Antibody variants against a Campylobacter acyl-CoA thioester hydrolase

The surface this antibody Fv covers on the Campylobacter acyl-CoA thioester hydrolase (YbgC/YbaW family) is strongly basic. Arginines and a lysine project from its strands and loops, beside exposed backbone and a small hydrophobic patch. None of these antibodies has been made or assayed, so structures and binding effects alike are predictions.

Target sequence: MKIFYYEFIVGEDAIDVNHHANNAHYVIWMQEAANAHSNAVGDLIETNLAQNRTWMVRRHEIDYLGQLFLGDKVRVKTWTQPEKRSCSKRFYEFSKDGAPVASAVTTYVFYDLARGRPIAIPPEIAKLYED

Starting design: VH: QVELVQSGAEVKKPGESLKISCKGSGYTFTDNAVGWVRQAPGKGLEWMGEIGIDTSYIEYSPSFQGQVTISADKSISTAYLQWSSLKASDTAMYYCARYDLFLNYFFYWGQGTLVTVSS VL: DIALTQPASVSGSPGQSITISCTGTSSDVGELPEVSWYQQHPGKAPKLMIYEDSERASGVSNRFSGSKSGNTASLTISGLQAEDEADYYCSSLDSSGTFDVFGGGTKLTVL

Co-folded model of the target and the binder:
Amino acid sequence: MKIFYYEFIVGEDAIDVNHHANNAHYVIWMQEAANAHSNAVGDLIETNLAQNRTWMVRRHEIDYLGQLFLGDKVRVKTWTQPEKRSCSKRFYEFSKDGAPVASAVTTYVFYDLARGRPIAIPPEIAKLYED
Amino acid sequence: QVELVQSGAEVKKPGESLKISCKGSGYTFTDNAVGWVRQAPGKGLEWMGEIGIDTSYIEYSPSFQGQVTISADKSISTAYLQWSSLKASDTAMYYCARYDLFLNYFFYWGQGTLVTVSS
Amino acid sequence: DIALTQPASVSGSPGQSITISCTGTSSDVGELPEVSWYQQHPGKAPKLMIYEDSERASGVSNRFSGSKSGNTASLTISGLQAEDEADYYCSSLDSSGTFDVFGGGTKLTVL
Repeated sequence: MKIFYYEFIVGEDAIDVNHHANNAHYVIWMQEAANAHSNAVGDLIETNLAQNRTWMVRRHEIDYLGQLFLGDKVRVKTWTQPEKRSCSKRFYEFSKDGAPVASAVTTYVFYDLARGRPIAIPPEIAKLYED
Repeated sequence: QVELVQSGAEVKKPGESLKISCKGSGYTFTDNAVGWVRQAPGKGLEWMGEIGIDTSYIEYSPSFQGQVTISADKSISTAYLQWSSLKASDTAMYYCARYDLFLNYFFYWGQGTLVTVSS
Repeated sequence: DIALTQPASVSGSPGQSITISCTGTSSDVGELPEVSWYQQHPGKAPKLMIYEDSERASGVSNRFSGSKSGNTASLTISGLQAEDEADYYCSSLDSSGTFDVFGGGTKLTVL
């Protein structure tokens, strides 16, 4: 499995009235990390859409272990594991200064837009995420 | 309250045409594919095919390819199963069923339409 | 042509546990795709009981459980009750992933 690292600095757009990162903003950071990884390995959204195929999110699970504040530098370690024929789970570990602040899992389903149903992950896409 | 309501029972003669319907409510009809399932008297379930409602893409079971026509009218949230020339062997219960958006399973079933073809 | 083979019938007494098998018989190489199980009472539409091999559908009793190993799936019903008397169908995808397939069905009798 390929491991990918994504880094960001917590901006004002993520801060709520309690002066912490809004817990909902983690979903945005997860999508950014996932997109960065997919782009890096060549699993491109425009290529999939041209073939009437897409990754759809079925579920996000997030465990909040610490807090994030404005200006914090955050590192996201992310990787994927196939689960079923059509499903892949993406794992995320958020850290600041080496200490964990959150962990998360996204369940992705590979989808045929023409049929309106999930389909098996093509081998050519699955190989992009292998070492 | 998701519902799939099918048209009423039909009694037909061999060679007649027939179009039965399946109307969906309680969800956005175009979000999910609709499948058709046949059950001959005293027999098991047979998948006939499906239609992706938004795209009108149709997939037929090899056993039913050329035997029936699947279609839909998304403006009235209705899927159809149609025969141009019925045979006695078409006597069966016909169910429509909705696929789940993320899973390859039928979560909701219509009540069934009994089609009887006899001389 | 892909087939899912089920026993034609099974029986049990109230309070017992029974298991219904579903085996892919089309000489598929590898594991059977994700399996679902449907219950059908006479004159009624099928009802989803188990999906994704082992997940219970909403509102289904925990007396129903599913499992899969290799090319064989199993539906287990514990604490049999009279209302469990019905036909049970497994379903999966064919080896190409294109066509849905139902097993031949199993009639459960509660004696």

Numbering runs sequentially along each chain. Antibody residues are marked VH or VL, and unmarked residues belong to the target. Each mutant is built on and compared with the reference, the best design so far, which is initially the starting design.

1. VL Glu34Asp shortens a CDR-L1 residue that rests against Lys84 and hydrogen-bonds to the backbone of Arg85. The replacement is predicted to be harmless but no improvement, so the reference stays. Aspartate only grazes those residues, and the backbone hydrogen bond from VH Leu101 to Tyr111 disappears, suggesting that these contacts contribute little here.

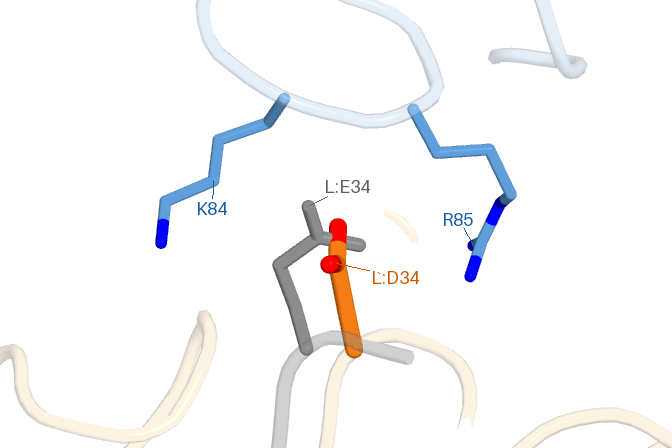
VL Glu34Asp is shown beside Lys84 and Arg85, with the old side chain gray, the new one orange and target residues blue. In every panel, a dashed line is a polar contact in that particular model; the discussion ignores those that don't recur across predictions.

2. VH Thr55Ile replaces a CDR-H2 threonine that lies against Ala114 and hydrogen-bonds to its backbone. This is predicted to be very harmful. The mutant cannot be placed reliably on the target, perhaps because isoleucine keeps the branched shape but lacks the bonding hydroxyl.

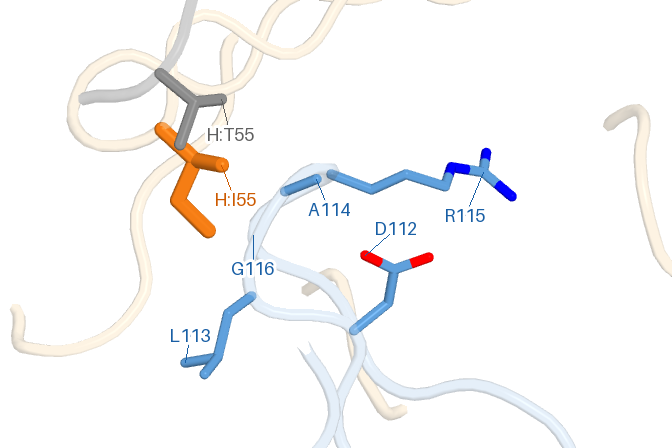
VH Thr55Ile is overlaid on the reference pose, beside the target stretch from Asp112 to Gly116.

3. VH Asn104Val alters a CDR-H3 residue that hydrogen-bonds to Arg117 and the backbone of Pro118 while leaning on that proline. The predicted effect is harmful. No dependable pose emerges, but the likely cost is the amide, whose hydrogen bonds a valine side chain cannot supply.

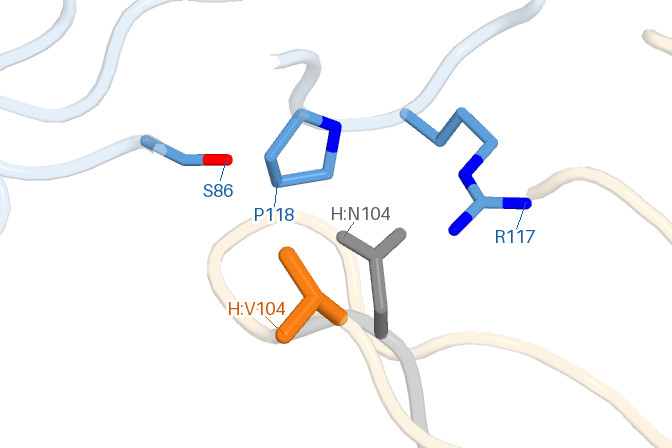
VH Asn104Val appears with Ser86, Arg117 and Pro118.

4. VH Thr55Leu again replaces the threonine that holds Ala114 and its backbone. Leucine is predicted to be harmful, though less so than isoleucine. The pose is again uncertain. That both hydrophobic shapes fall short suggests a preference for a small hydrogen-bonding residue.

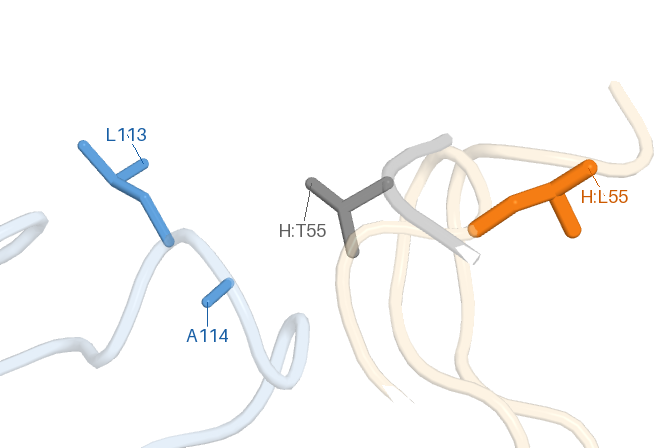
VH Thr55Leu is overlaid on the reference pose near Leu113 and Ala114.

5. VH Asp31Ser removes a charge from a CDR-H1 position with no steady target contact. It is predicted to be helpful, and the mutant becomes the reference. Serine only brushes Tyr111. Elsewhere, VH Phe102 gains contact with Val109, while VL Pro33 leaves Arg85 and VL Glu52 loses its salt bridge to Arg58. These mixed changes do not clearly explain the gain.

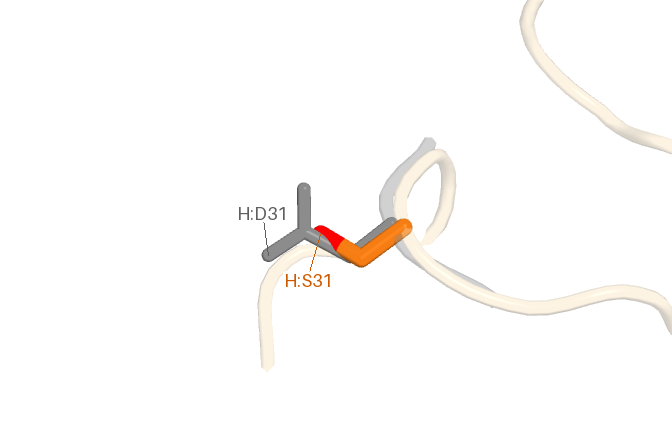
VH Asp31Ser is shown with no target residue close enough to draw.

6. VH Thr55Trp and VH Phe102Met change both the threonine at Ala114 and a CDR-H3 ring lying across Met56, Val57, Arg58 and Val109. Together they are predicted to be very harmful, and the pose is unresolved. Loss of the hydroxyl, the bulk of tryptophan and loss of the phenyl ring could all contribute.

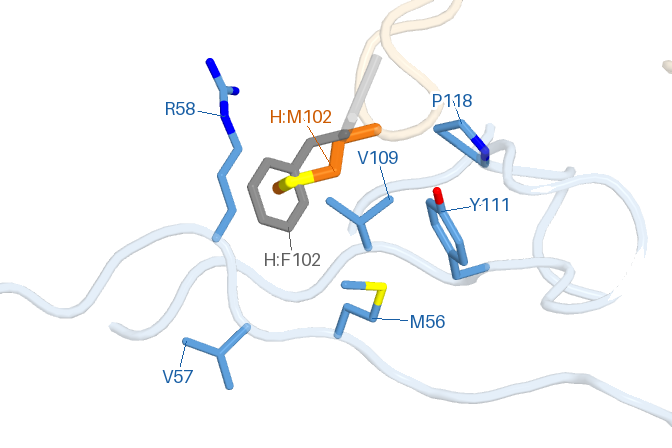
VH Phe102Met is overlaid on the reference pose among Met56, Val57, Arg58, Val109, Tyr111 and Pro118.

7. VH Gly52Tyr replaces a CDR-H2 glycine that skims Arg115, while VL Glu34Trp replaces an acid that now forms a salt bridge with Arg85. The prediction is that the pair is very harmful. No reliable pose results. Either large ring might crowd the interface, and tryptophan cannot keep the salt bridge, but the effects cannot be separated.

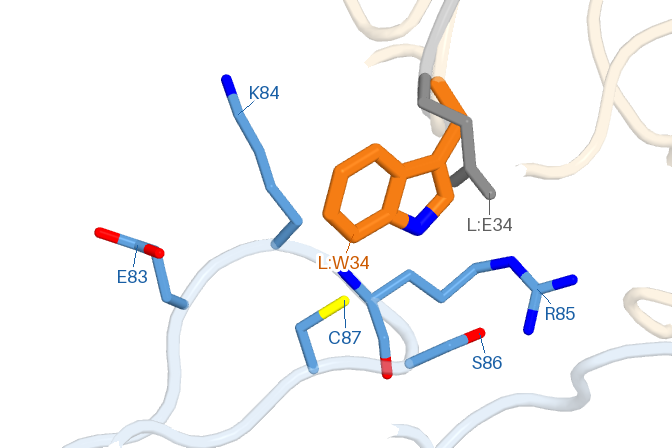
VL Glu34Trp is overlaid on the reference pose beside the target stretch from Glu83 to Cys87.

8. VH Tyr99Glu and VL Asp100Trp both alter partners of Arg117: the CDR-H3 tyrosine lies against it and hydrogen-bonds to it, and the CDR-L3 aspartate pairs with its charge. This combination is predicted to be very harmful. The glutamate makes its own salt bridge to Arg117, but tryptophan hardly reaches it, and the arginine loses its contact with VH Ala33 and hydrogen bond with VH Asn104. A relocated charge apparently cannot substitute for a fitted pocket.

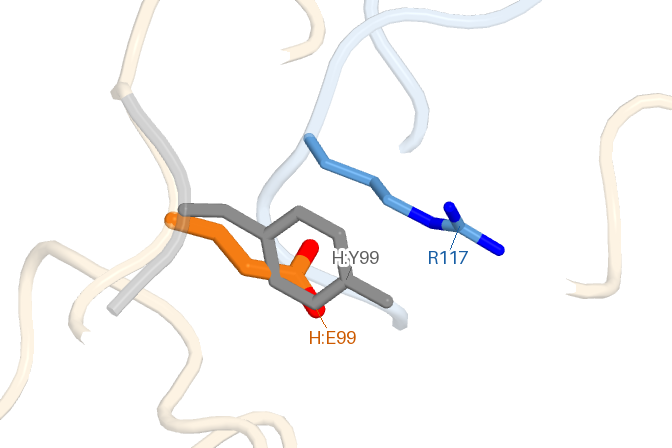
VH Tyr99Glu is shown next to Arg117.

9. VH Phe102Met, now alone, replaces the ring covering Met56, Val57, Arg58 and Val109. It is predicted to be harmful. Of that patch, methionine holds only Met56, and contacts gained elsewhere do not compensate. A broad, rigid ring probably covers these strands better than a flexible chain. The larger loss in mutant 6 suggests that VH Thr55Trp adds its own penalty.

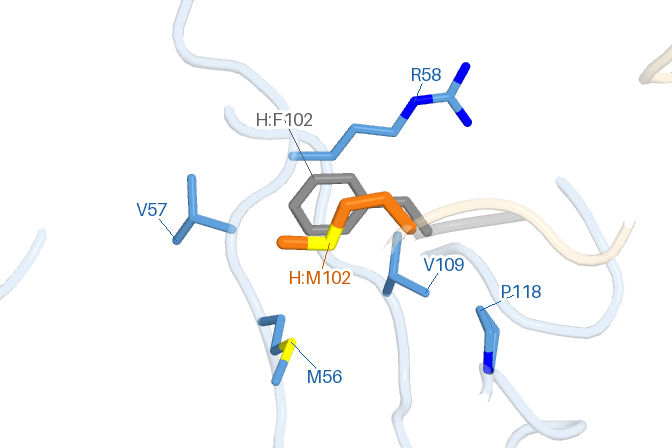
VH Phe102Met appears with Met56, Val57, Arg58, Val109 and Pro118.

10. VH Glu50Trp replaces a CDR-H2 acid that forms salt bridges with Arg115 and Arg117 and lies against the latter. The computed effect is very harmful. Tryptophan makes only glancing contact with these arginines, the pose shifts, and VH Thr55 lets go of Ala114. Although VH Glu59 picks up Arg115, lost charge and added bulk probably spoil the fit around this loop.

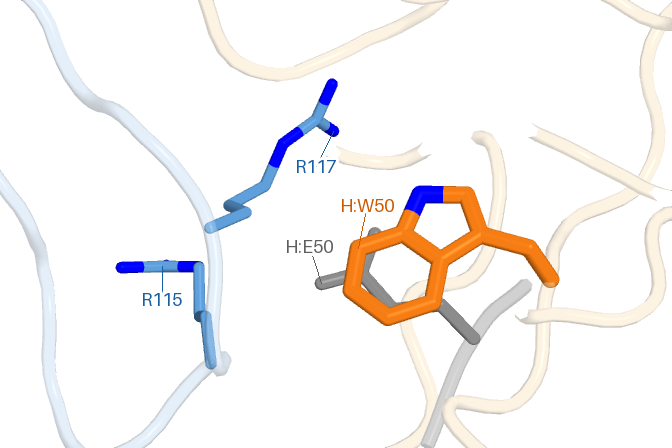
VH Glu50Trp is shown with Arg115 and Arg117.

11. VH Leu103Gly removes a CDR-H3 side chain that rests on Arg58. The replacement is predicted to be helpful and is carried into the reference. Glycine just brushes Pro118, but VL Glu52 regains its salt bridge to Arg58 and adds a backbone hydrogen bond to Lys84, while VL Pro33 returns to Arg85. Extra room or flexibility may let VL settle against the target.

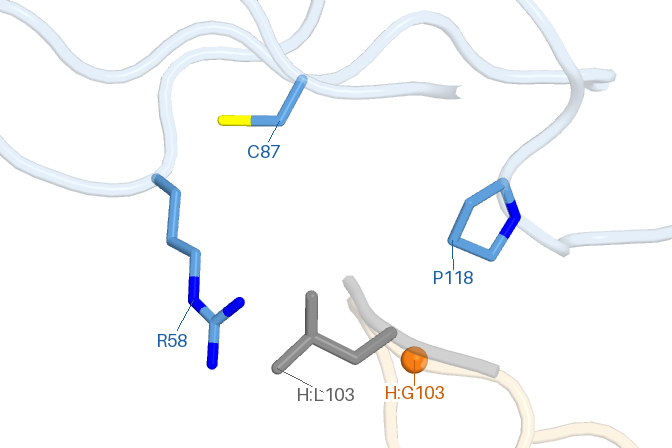
VH Leu103Gly appears with Arg58, Cys87 and Pro118.

12. VH Gly103Glu puts an acid where glycine lightly touches Pro118. This is predicted to be harmful. Glutamate forms a salt bridge with Arg58, but Lys84 loses its hydrogen bond with VL Glu52 and its salt bridge with VL Asp53. As with leucine, a side chain here seems to engage Arg58 at the expense of CDR-L2.

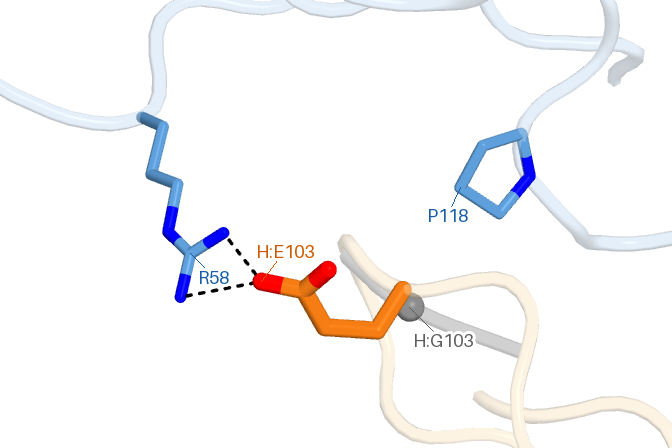
VH Gly103Glu is shown near Arg58 and Pro118.

13. VH Tyr99Phe removes the hydroxyl that bonds to Arg117, and VH Tyr105Asp replaces a CDR-H3 ring in faint contact with Arg58. Jointly they are predicted to be very harmful. Phenylalanine still lies against Arg117 without the hydrogen bond, aspartate finds no steady partner, and VH Leu101 trades its hydrogen bond to Tyr111 for packing. The missing hydroxyl may matter, as may a role of VH Tyr105 in shaping the loop.

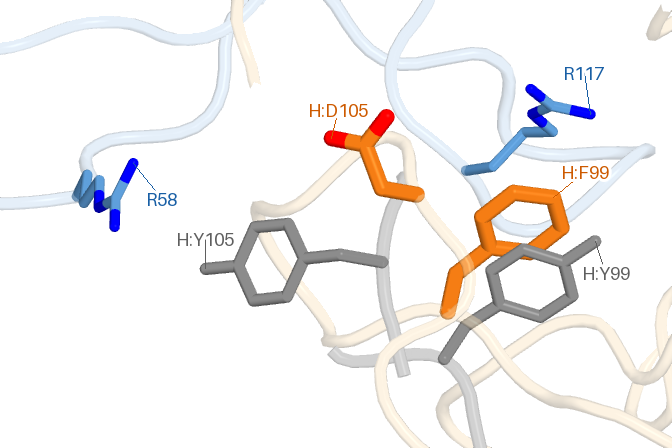
VH Tyr99Phe and VH Tyr105Asp appear with Arg58 and Arg117.

14. VH Ile58Thr in CDR-H2 and VH Phe106Leu in CDR-H3 change residues with no lasting target contact. The pair is predicted to be harmless, leaving binding about level and the reference unchanged. Neither new residue engages the target, which probably explains the tolerance.

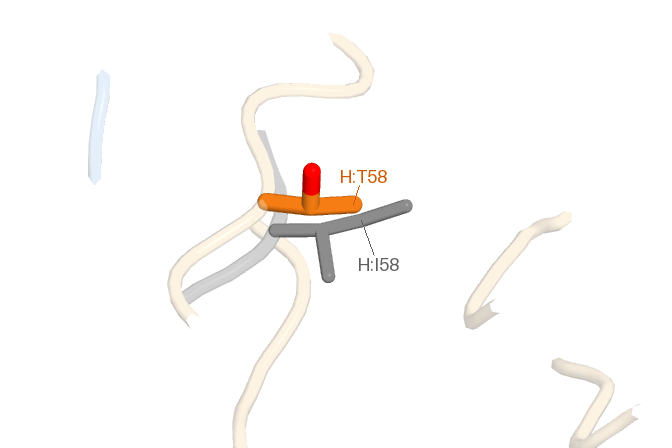
VH Ile58Thr is shown with no target residue near enough to draw.

15. VH Gly52Asn replaces the glycine skimming Arg115, and VH Asp100Tyr replaces a CDR-H3 acid with no steady target partner. Predicted to be helpful together, both enter the reference. Asparagine lies against Arg115 and hydrogen-bonds to the backbone of Ala114 and Arg115. Tyrosine only grazes Arg58, and VH Asn104 regains its bond to the Pro118 backbone. The new amide offers a plausible explanation, although neither replacement is examined alone.

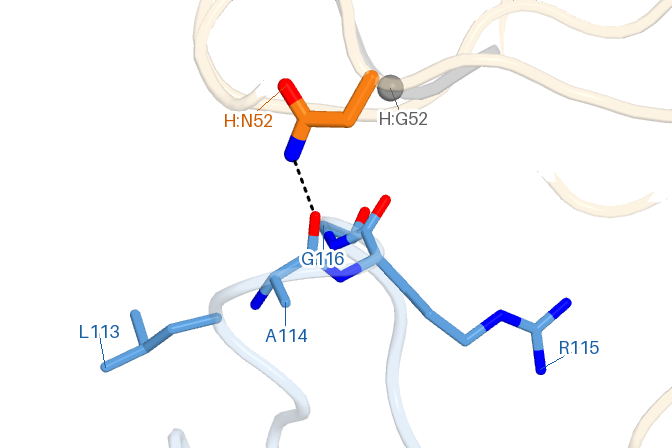
VH Gly52Asn is shown beside Leu113, Ala114, Arg115 and Gly116.

16. VL Leu93Glu introduces an acid at a CDR-L3 position in light contact with Arg85 and Arg117. The change is predicted to be harmful. Glutamate forms a salt bridge with Arg85, and Arg115 gains contacts with VH Glu50 and VL Gly97, so the contacts do not explain the loss. Partly burying another charge may cost more than the bridge returns.

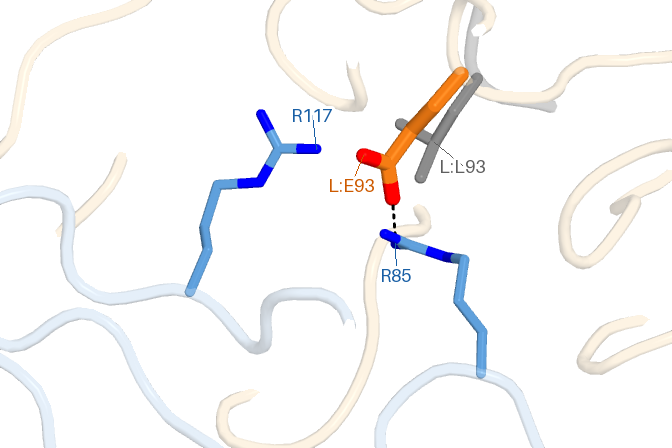
VL Leu93Glu appears with Arg85 and Arg117.

The best design overall is mutant 15, which carries VH Asp31Ser, VH Gly52Asn, VH Asp100Tyr and VH Leu103Gly. It is predicted to be far better than the starting design, and its interface is modelled with confidence.

Final design: VH: QVELVQSGAEVKKPGESLKISCKGSGYTFTSNAVGWVRQAPGKGLEWMGEINIDTSYIEYSPSFQGQVTISADKSISTAYLQWSSLKASDTAMYYCARYYLFGNYFFYWGQGTLVTVSS VL: DIALTQPASVSGSPGQSITISCTGTSSDVGELPEVSWYQQHPGKAPKLMIYEDSERASGVSNRFSGSKSGNTASLTISGLQAEDEADYYCSSLDSSGTFDVFGGGTKLTVL

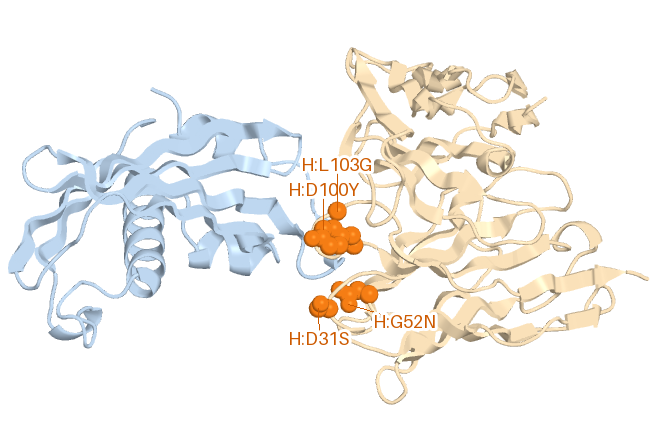
The final complex is shown with the target pale blue, the antibody pale orange and side chains that differ from the start as orange spheres.

The predictions favor a fitted polar pocket around Arg117, with acids at VH Glu50 and VL Asp100 and hydrogen-bonding side chains at VH Tyr99 and VH Asn104. The backbone of Ala114 and Arg115 suits small polar residues, VH Thr55 and VH Asn52, while the patch around Met56 and Val109 suits the ring of VH Phe102. Glycine at VH 103 appears to leave VL Glu52 and VL Asp53 free to pair with Arg58 and Lys84, and serine is favored over aspartate at VH 31 for unclear reasons. The evidence for VH Asn52, VH Tyr99 and VL Asp100 comes only from paired replacements.

The predictions argue against hydrophobic replacements at VH 55 and VH 104, tryptophan in the Arg117 pocket, and methionine at VH 102. They also discourage adding acids simply because the target is basic: glutamate at VH 103 or VL 93 makes a new salt bridge yet weakens predicted binding.